The site on this Hpt domain-containing protein from Zoogloea poses a mixed chemical problem. Aromatic and aliphatic side chains lie exposed on its helices, bordered by lysine and arginine on one side and by a shallow stretch of serine, glycine and asparagine on another. A binder has to fit this surface while making up for the water it displaces from polar groups.

Target sequence: MIHWQDLESRYAGKPEFIRKLLGVFVNSQTPTVDELRVMAADGDTENLARLAHSLKGSAGNIMARDLMGLALETEHAARDKLPEAMGLACDLADGLNATLAEIAERLKA

Starting minibinder, 83 residues: MEKIERLEIKLMKWIAALDPAAAAFVLDFYRYFKRGFEELGPDDPGVQQNFILMLELFIDYSDDLDVEQAARRARGEPPPKHA

Computed backbone of the complex, before any changes:
């Protein structure tokens, strides 16, 4: 979930910049949903950790703090090869998909 | 890293063409995102790619601001009072 008040406060008075920022996130992260699910199915903890790390940064750029937290948790579980890492990867994919849908709804003209 | 340096040089050229308030906004957020890039790990390829996307965003946004400034001047309108 995006903290819309925080995002708008951060970039106050710049709705065009906010729209461009969100568009960059959608375009770059839409493929990541299925990539996370594939990594979970394959047990690919090394690539999962790297992908989760990158997603954490991107989510922070748009104030998607719940997604950031889940990405951080997934990254740590993957690095430590914990048994919950693959379930967290699926949760992260679901959270990302929900965030993308939230953005699409907000950007309707 | 060479792509990032080229994009940073290009961004600074765009910032130099903006009215001071717009330049301050773009530069302020460039510094904010640059700090995040450094903290996440500038040697990580995914972190690098994310920062490249942000630099391209800043360049694109700076270009939009320059077009808006030119149109505003052509209409005789004053620059915005805030970034």
């Amino acid at each position: 979930m995006i903290h819309w008040q925080d995002l708008e406060s951060r970039y106050a008075g710049k709705p065009e910049f906010i729209r461009k920022l969100l568009g960059v996130f959608v375009n770059s992260q839409t493929p990541t949903v299925d990539e996370l699910r594939v990594m979970a199915a394959d047990g690919d903890t090394e690539n999962l950790a790297r992908l989760a790390h990158s997603l954490k940064g991107s989510a922070g750029n748009i104030m998607a703090r719940d997604l950031m937290g889940l990405a951080l948790e997934t990254e740590h579980a993957a690095r430590d090869k914990l048994p919950e890492a693959m379930g967290l990867a699926c949760d992260l994919a679901d959270g990302l998909n929900a965030t993308l849908a939230e953005i699409a709804e907000r950007l309707k003209a | 890293m060479e792509k990032i340096e080229r994009l940073e040089i290009k961004l600074m050229k765009w910032i130099a063409a903006l009215d001071p308030a717009a330049a301050a906004f773009v530069l302020d957020f460039y510094r904010y995102f640059k700090r995040g890039f450094e903290e996440l790990g500038p040697d990580d390829p995914g972190v690098q790619q994310n920062f490249i996307l942000m630099l391209e965003l800043f360049i694109d946004y700076s270009d939009d601001l320059d077009v808006e400034q030119a149109a505003r001047r052509a209409r005789g309108e004053p620059p915005p009072k805030h970034a």

The binder meets the target mainly through helices 2 and 3. All structures and outcomes here are computed predictions, and real binding may differ. Each round is compared with the parent, the best design so far, and mutations always refer to binder residues.

Round 1 makes F58→L in helix 3, where the phenylalanine rests against target F17. The variant ranks higher and becomes the parent. Leucine keeps that contact, while binder F29 also reaches F17 and binder Y32 hydrogen-bonds to the backbone of target G60. A smaller hydrophobe may let its neighbors settle around the target ring.

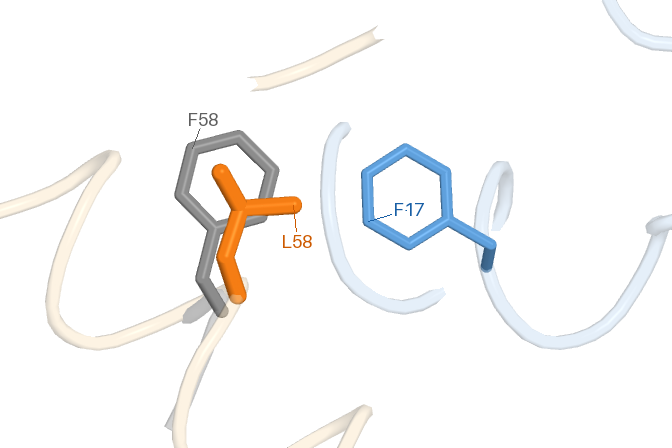
F58→L beside target F17, with the old side chain gray, the new one orange and the target blue. Throughout, dashed lines are the polar contacts of just the one model drawn; a bond that most other predictions lack is treated as absent in the text.

Round 2 pairs L53→H with M54→N in helix 3. Both original residues touch target V24, and the methionine also meets target L21 and N61. The calculation strongly disfavors the pair. Neither new side chain can be placed reliably, so the loss of nonpolar cover for L21 and V24 is only a plausible cause.

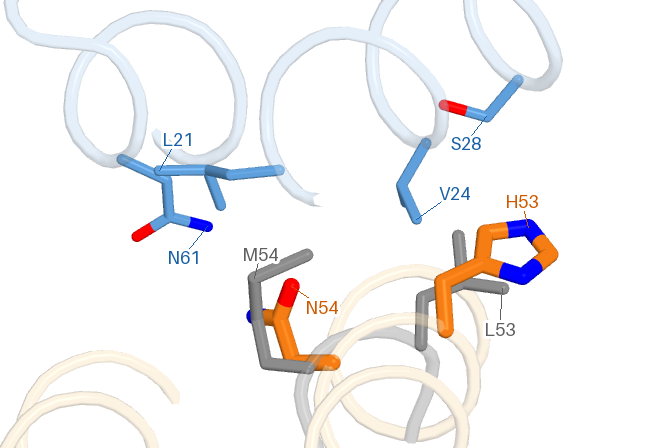
M54→N and L53→H with target L21, V24, S28 and N61.

In round 3, helix 2 takes F29→V and G36→R. The phenylalanine lies against target Y11 and F17, while the glycine has no lasting contact. Together the mutations are predicted to strengthen binding greatly, and both are carried forward. Valine retains the aromatic partners, and binder F25 and F33 now reach Y11 too. Arginine lies over target G60 and hydrogen-bonds to target N61 and the G57 backbone. The gain could come from this polar anchor, from easier packing, or from both.

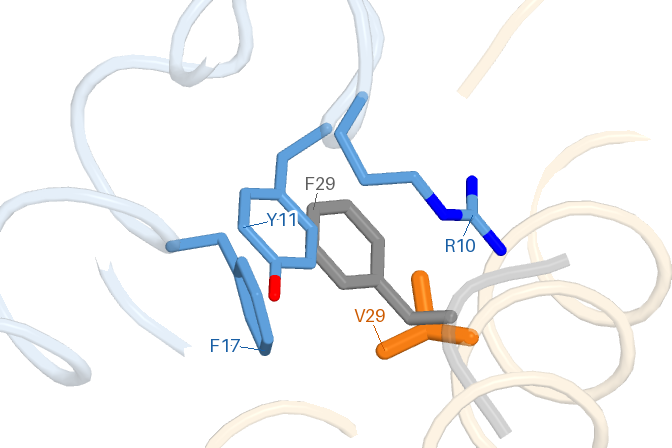
F29→V with target R10, Y11 and F17.

Round 4 tries L40→R and G46→Y. The leucine, in helix 2, covers target G57 and bonds through its backbone to target H53; the glycine, in helix 3, grazes target S54. This variant ranks far lower. Arginine preserves the leucine's contacts and tyrosine meets target R50 and S54, so the contacts do not explain the drop.

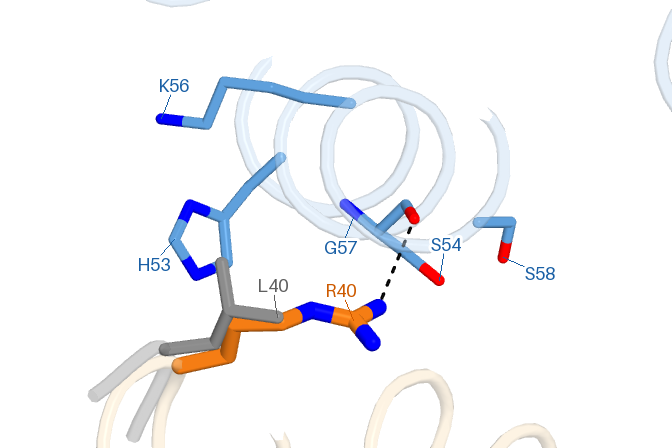
L40→R with target H53, S54, K56, G57 and S58.

Round 5 replaces two aspartates, D28→R and D64→T, which form salt bridges with target R10 and K20 respectively. Predicted binding is essentially unchanged, and the parent stays. Both bridges disappear, although the new arginine hydrogen-bonds to the R10 backbone. These ion pairs may be worth little because water competes for them.

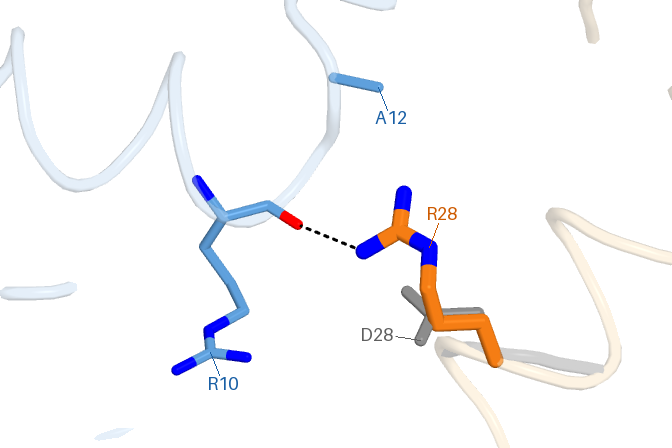
D28→R near target R10 and A12.

Round 6 combines D28→R with V29→L, altering the partner of target R10 and the valine against target Y11 and F17. The result is about level with the parent. Arginine makes only glancing contact, while leucine keeps both rings, suggesting room for a somewhat larger aliphatic group.

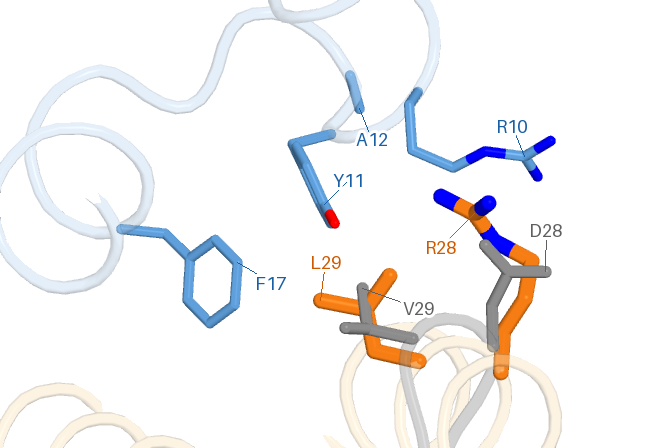
V29→L and D28→R with target R10, Y11, A12 and F17.

Round 7 brings L53→N and D64→T to helix 3, where the old residues touch target V24 and pair with target K20. The calculation has no clear preference. Both contacts become marginal, and binder M54 picks up V24. Since position 53 tolerates a polar residue here, M54→N looks the likelier cause of the loss in round 2.

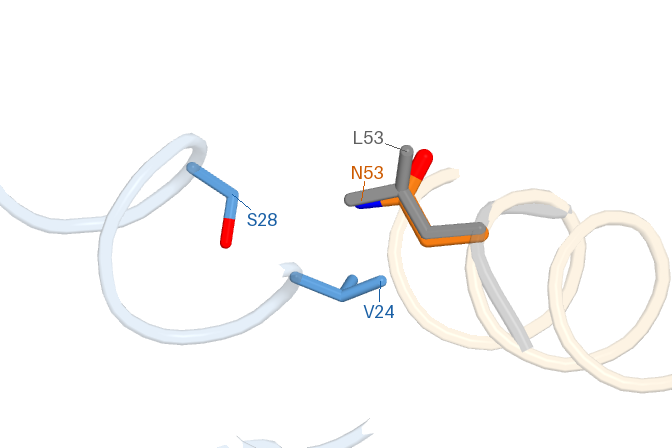
L53→N near target V24 and S28.

Round 8 makes L57→E alone, at a helix 3 leucine nestled among target F17, K20, L21 and V24. The mutation is predicted to weaken binding sharply. Glutamate retains only V24 and forms no salt bridge with K20. A carboxylate is probably too costly to strip of water in this largely nonpolar hollow.

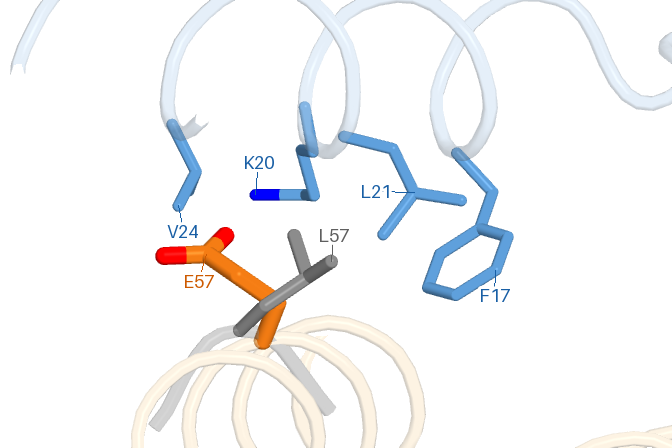
L57→E among target F17, K20, L21 and V24.

Round 9 joins F25→D to L53→T. The helix 2 phenylalanine spans target Y11, A12, K14 and F17, and the leucine meets target V24. By the score, the variant is far inferior. Aspartate forms a salt bridge with K14 but gives up the other partners, and threonine only brushes V24. Given the tolerance at position 53, the missing ring is the likelier cause.

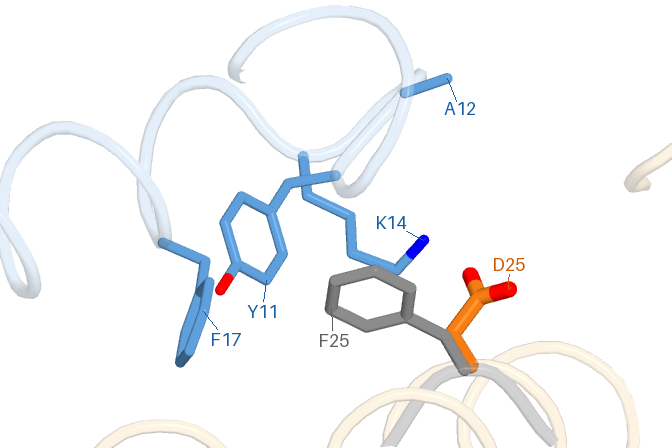
F25→D with target Y11, A12, K14 and F17.

Round 10 tests L57→Y, in the hollow between target F17 and V24, with A83→K at the terminal residue whose backbone bonds to target K14. The pair is heavily disfavored by the calculation. Tyrosine hydrogen-bonds to the F17 backbone but loses V24, binder Y61 leaves target E16 and K20, and the lysine finds no stable partner. The larger ring may crowd the helix, though its effect is not isolated.

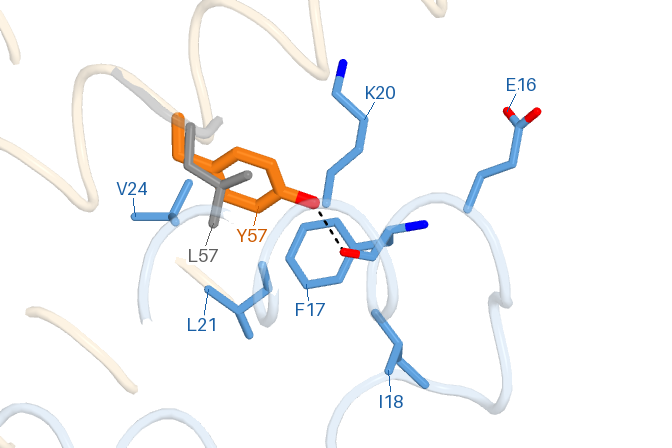
L57→Y among target E16, F17, I18, K20, L21 and V24.

In round 11, L53→Y and L58→R replace leucines touching target V24 and F17 respectively. The design ranks much lower than the parent. Tyrosine reaches V24 and target S28, and arginine still meets F17. With those contacts intact, the penalty may come from burying charge beside F17, or from the tyrosine's bulk.

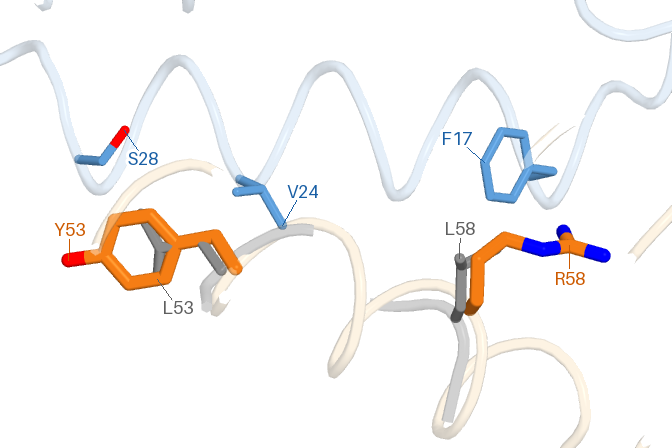
L53→Y and L58→R with target F17, V24 and S28.

Round 12 introduces Y32→L and D64→P. The tyrosine lies along target R10 and Y11, and the aspartate pairs with target K20. A large weakening of binding is predicted. Leucine keeps both partners, but proline loses K20, binder D28 releases R10, and binder R36 loses its bond to the target G57 backbone. Proline may distort helix 3, and the tyrosine may have been organizing its helix 2 neighbors.

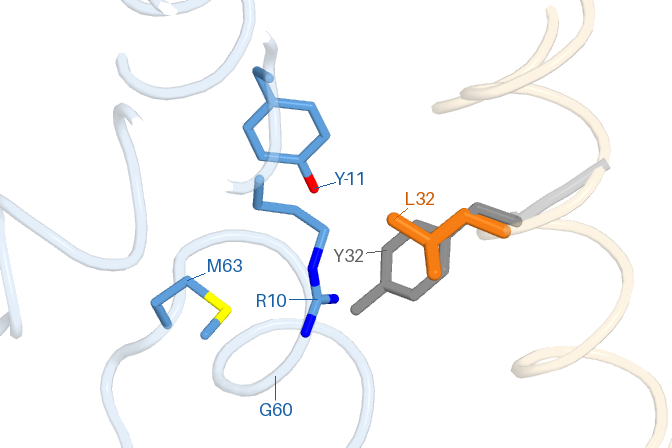
Y32→L with target R10, Y11, G60 and M63.

Round 13 makes E2→T near the N-terminus and D66→L in helix 3, neither in regular contact with the target. The variant is superior by the score and becomes the parent. The new residues also stay off the target, and binder N50 loses a hydrogen bond to target S58, so the contacts offer no explanation. An effect on the binder's own fold or charge is possible.

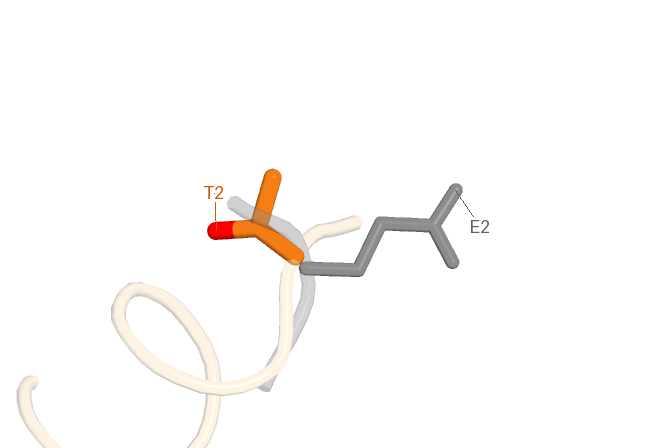
E2→T, with no target residue near enough to draw.

Round 14 applies V29→Q, against target Y11 and F17, and A83→N, at the backbone link to target K14. The ranking hardly moves, so the parent is retained. Glutamine keeps Y11 and trades F17 for a hydrogen bond to target R10, perhaps an even exchange. The K14 link is lost and appears dispensable.

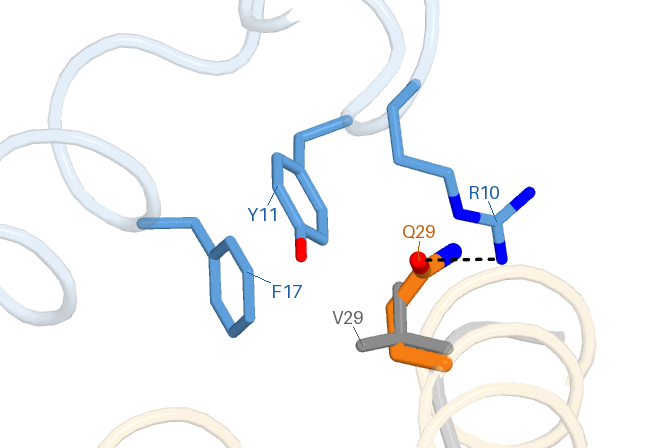
V29→Q with target R10, Y11 and F17.

Round 15 shortens the leucine touching target V24 with L53→V. Predicted binding holds steady. Valine still reaches V24, consistent with an undemanding position at the edge of the patch.

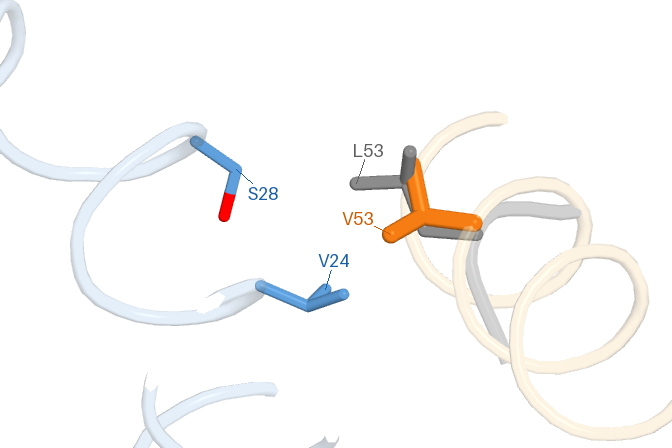
L53→V near target V24 and S28.

Round 16 couples D28→R with V29→E, changing the salt bridge to target R10 and the contact with target Y11 and F17. The calculation rates variant and parent about equally. Glutamate takes over the bridge and hydrogen-bonds to Y11. Those gains may offset the new arginine's closeness to R10 and the loss of binder F33's aromatic contacts.

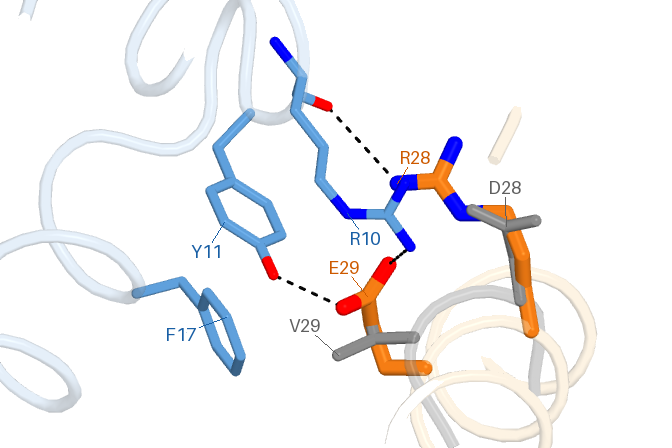
V29→E and D28→R with target R10, Y11 and F17.

Round 17 makes F33→L in helix 2, where the ring touches target Y11, F17 and N61. The score shows no real difference. Leucine keeps only N61, and the other binder residues around Y11 and F17 probably cover them well enough.

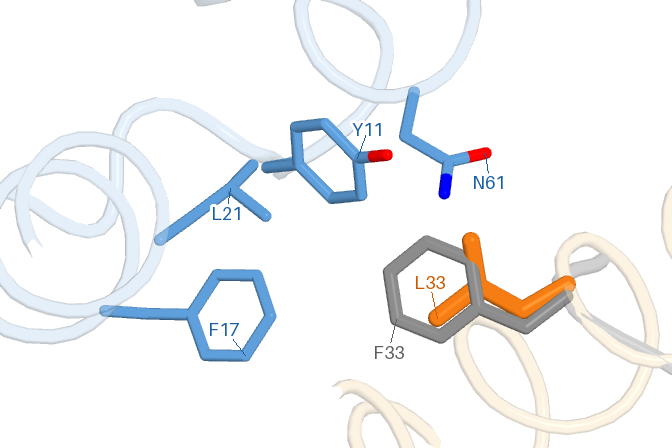
F33→L with target Y11, F17, L21 and N61.

Round 18 tries D44→N, in a loop skimming target H53, with E68→D, which lies off the interface in helix 3. The pair ranks alongside the parent. Asparagine remains marginal, while binder N50 shifts its hydrogen bonding from target S54 to S58, apparently a comparable arrangement.

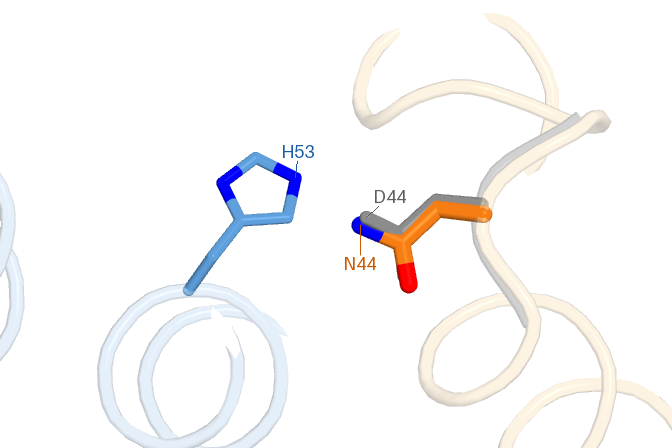
D44→N near target H53.

Round 19 takes E68→D alone, at that same noncontacting glutamate. It is neither favored nor disfavored by the calculation. Aspartate keeps the charge and likewise finds no lasting partner, which probably accounts for the indifference.

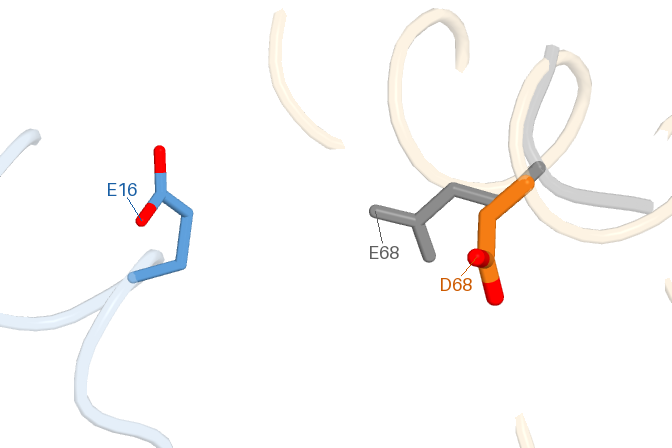
E68→D with target E16.

The best design overall is the parent from round 13. It carries E2→T, F29→V, G36→R, F58→L and D66→L, ranks far higher than the start, and has a confidently predicted interface.

Final sequence: MTKIERLEIKLMKWIAALDPAAAAFVLDVYRYFKRRFEELGPDDPGVQQNFILMLELLIDYSDDLLVEQAARRARGEPPPKHA

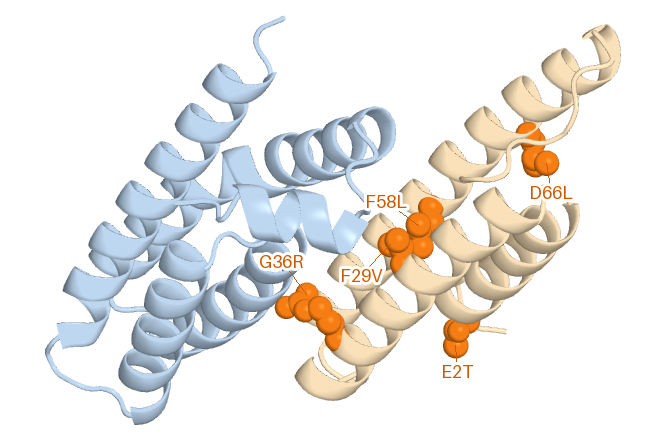
The final complex, with the target pale blue, the binder pale orange and side chains that differ from the start as orange spheres.

The predictions favor a binder that covers target Y11, F17, L21 and V24 with well-fitted nonpolar side chains. The clearest evidence is for leucine at binder positions 57 and 58, each examined alone. Paired mutations also point to an aromatic ring at 25, a hydrophobe such as methionine at 54, and possibly tyrosine at 32. Valine at 29 is favored together with arginine at 36, which joins binder L40 and N50 in hydrogen-bonding to the target's H53 to N61 stretch.

Binder positions 28, 29, 33 and 53 accept some variation, and the salt bridges from 28 and 64 seem optional. The calculations argue against glutamate at 57 and, less directly, against a bulky ring there, charge at 25 or 58, a small polar residue at 54, proline at 64, and arginine at 40 combined with tyrosine at 46.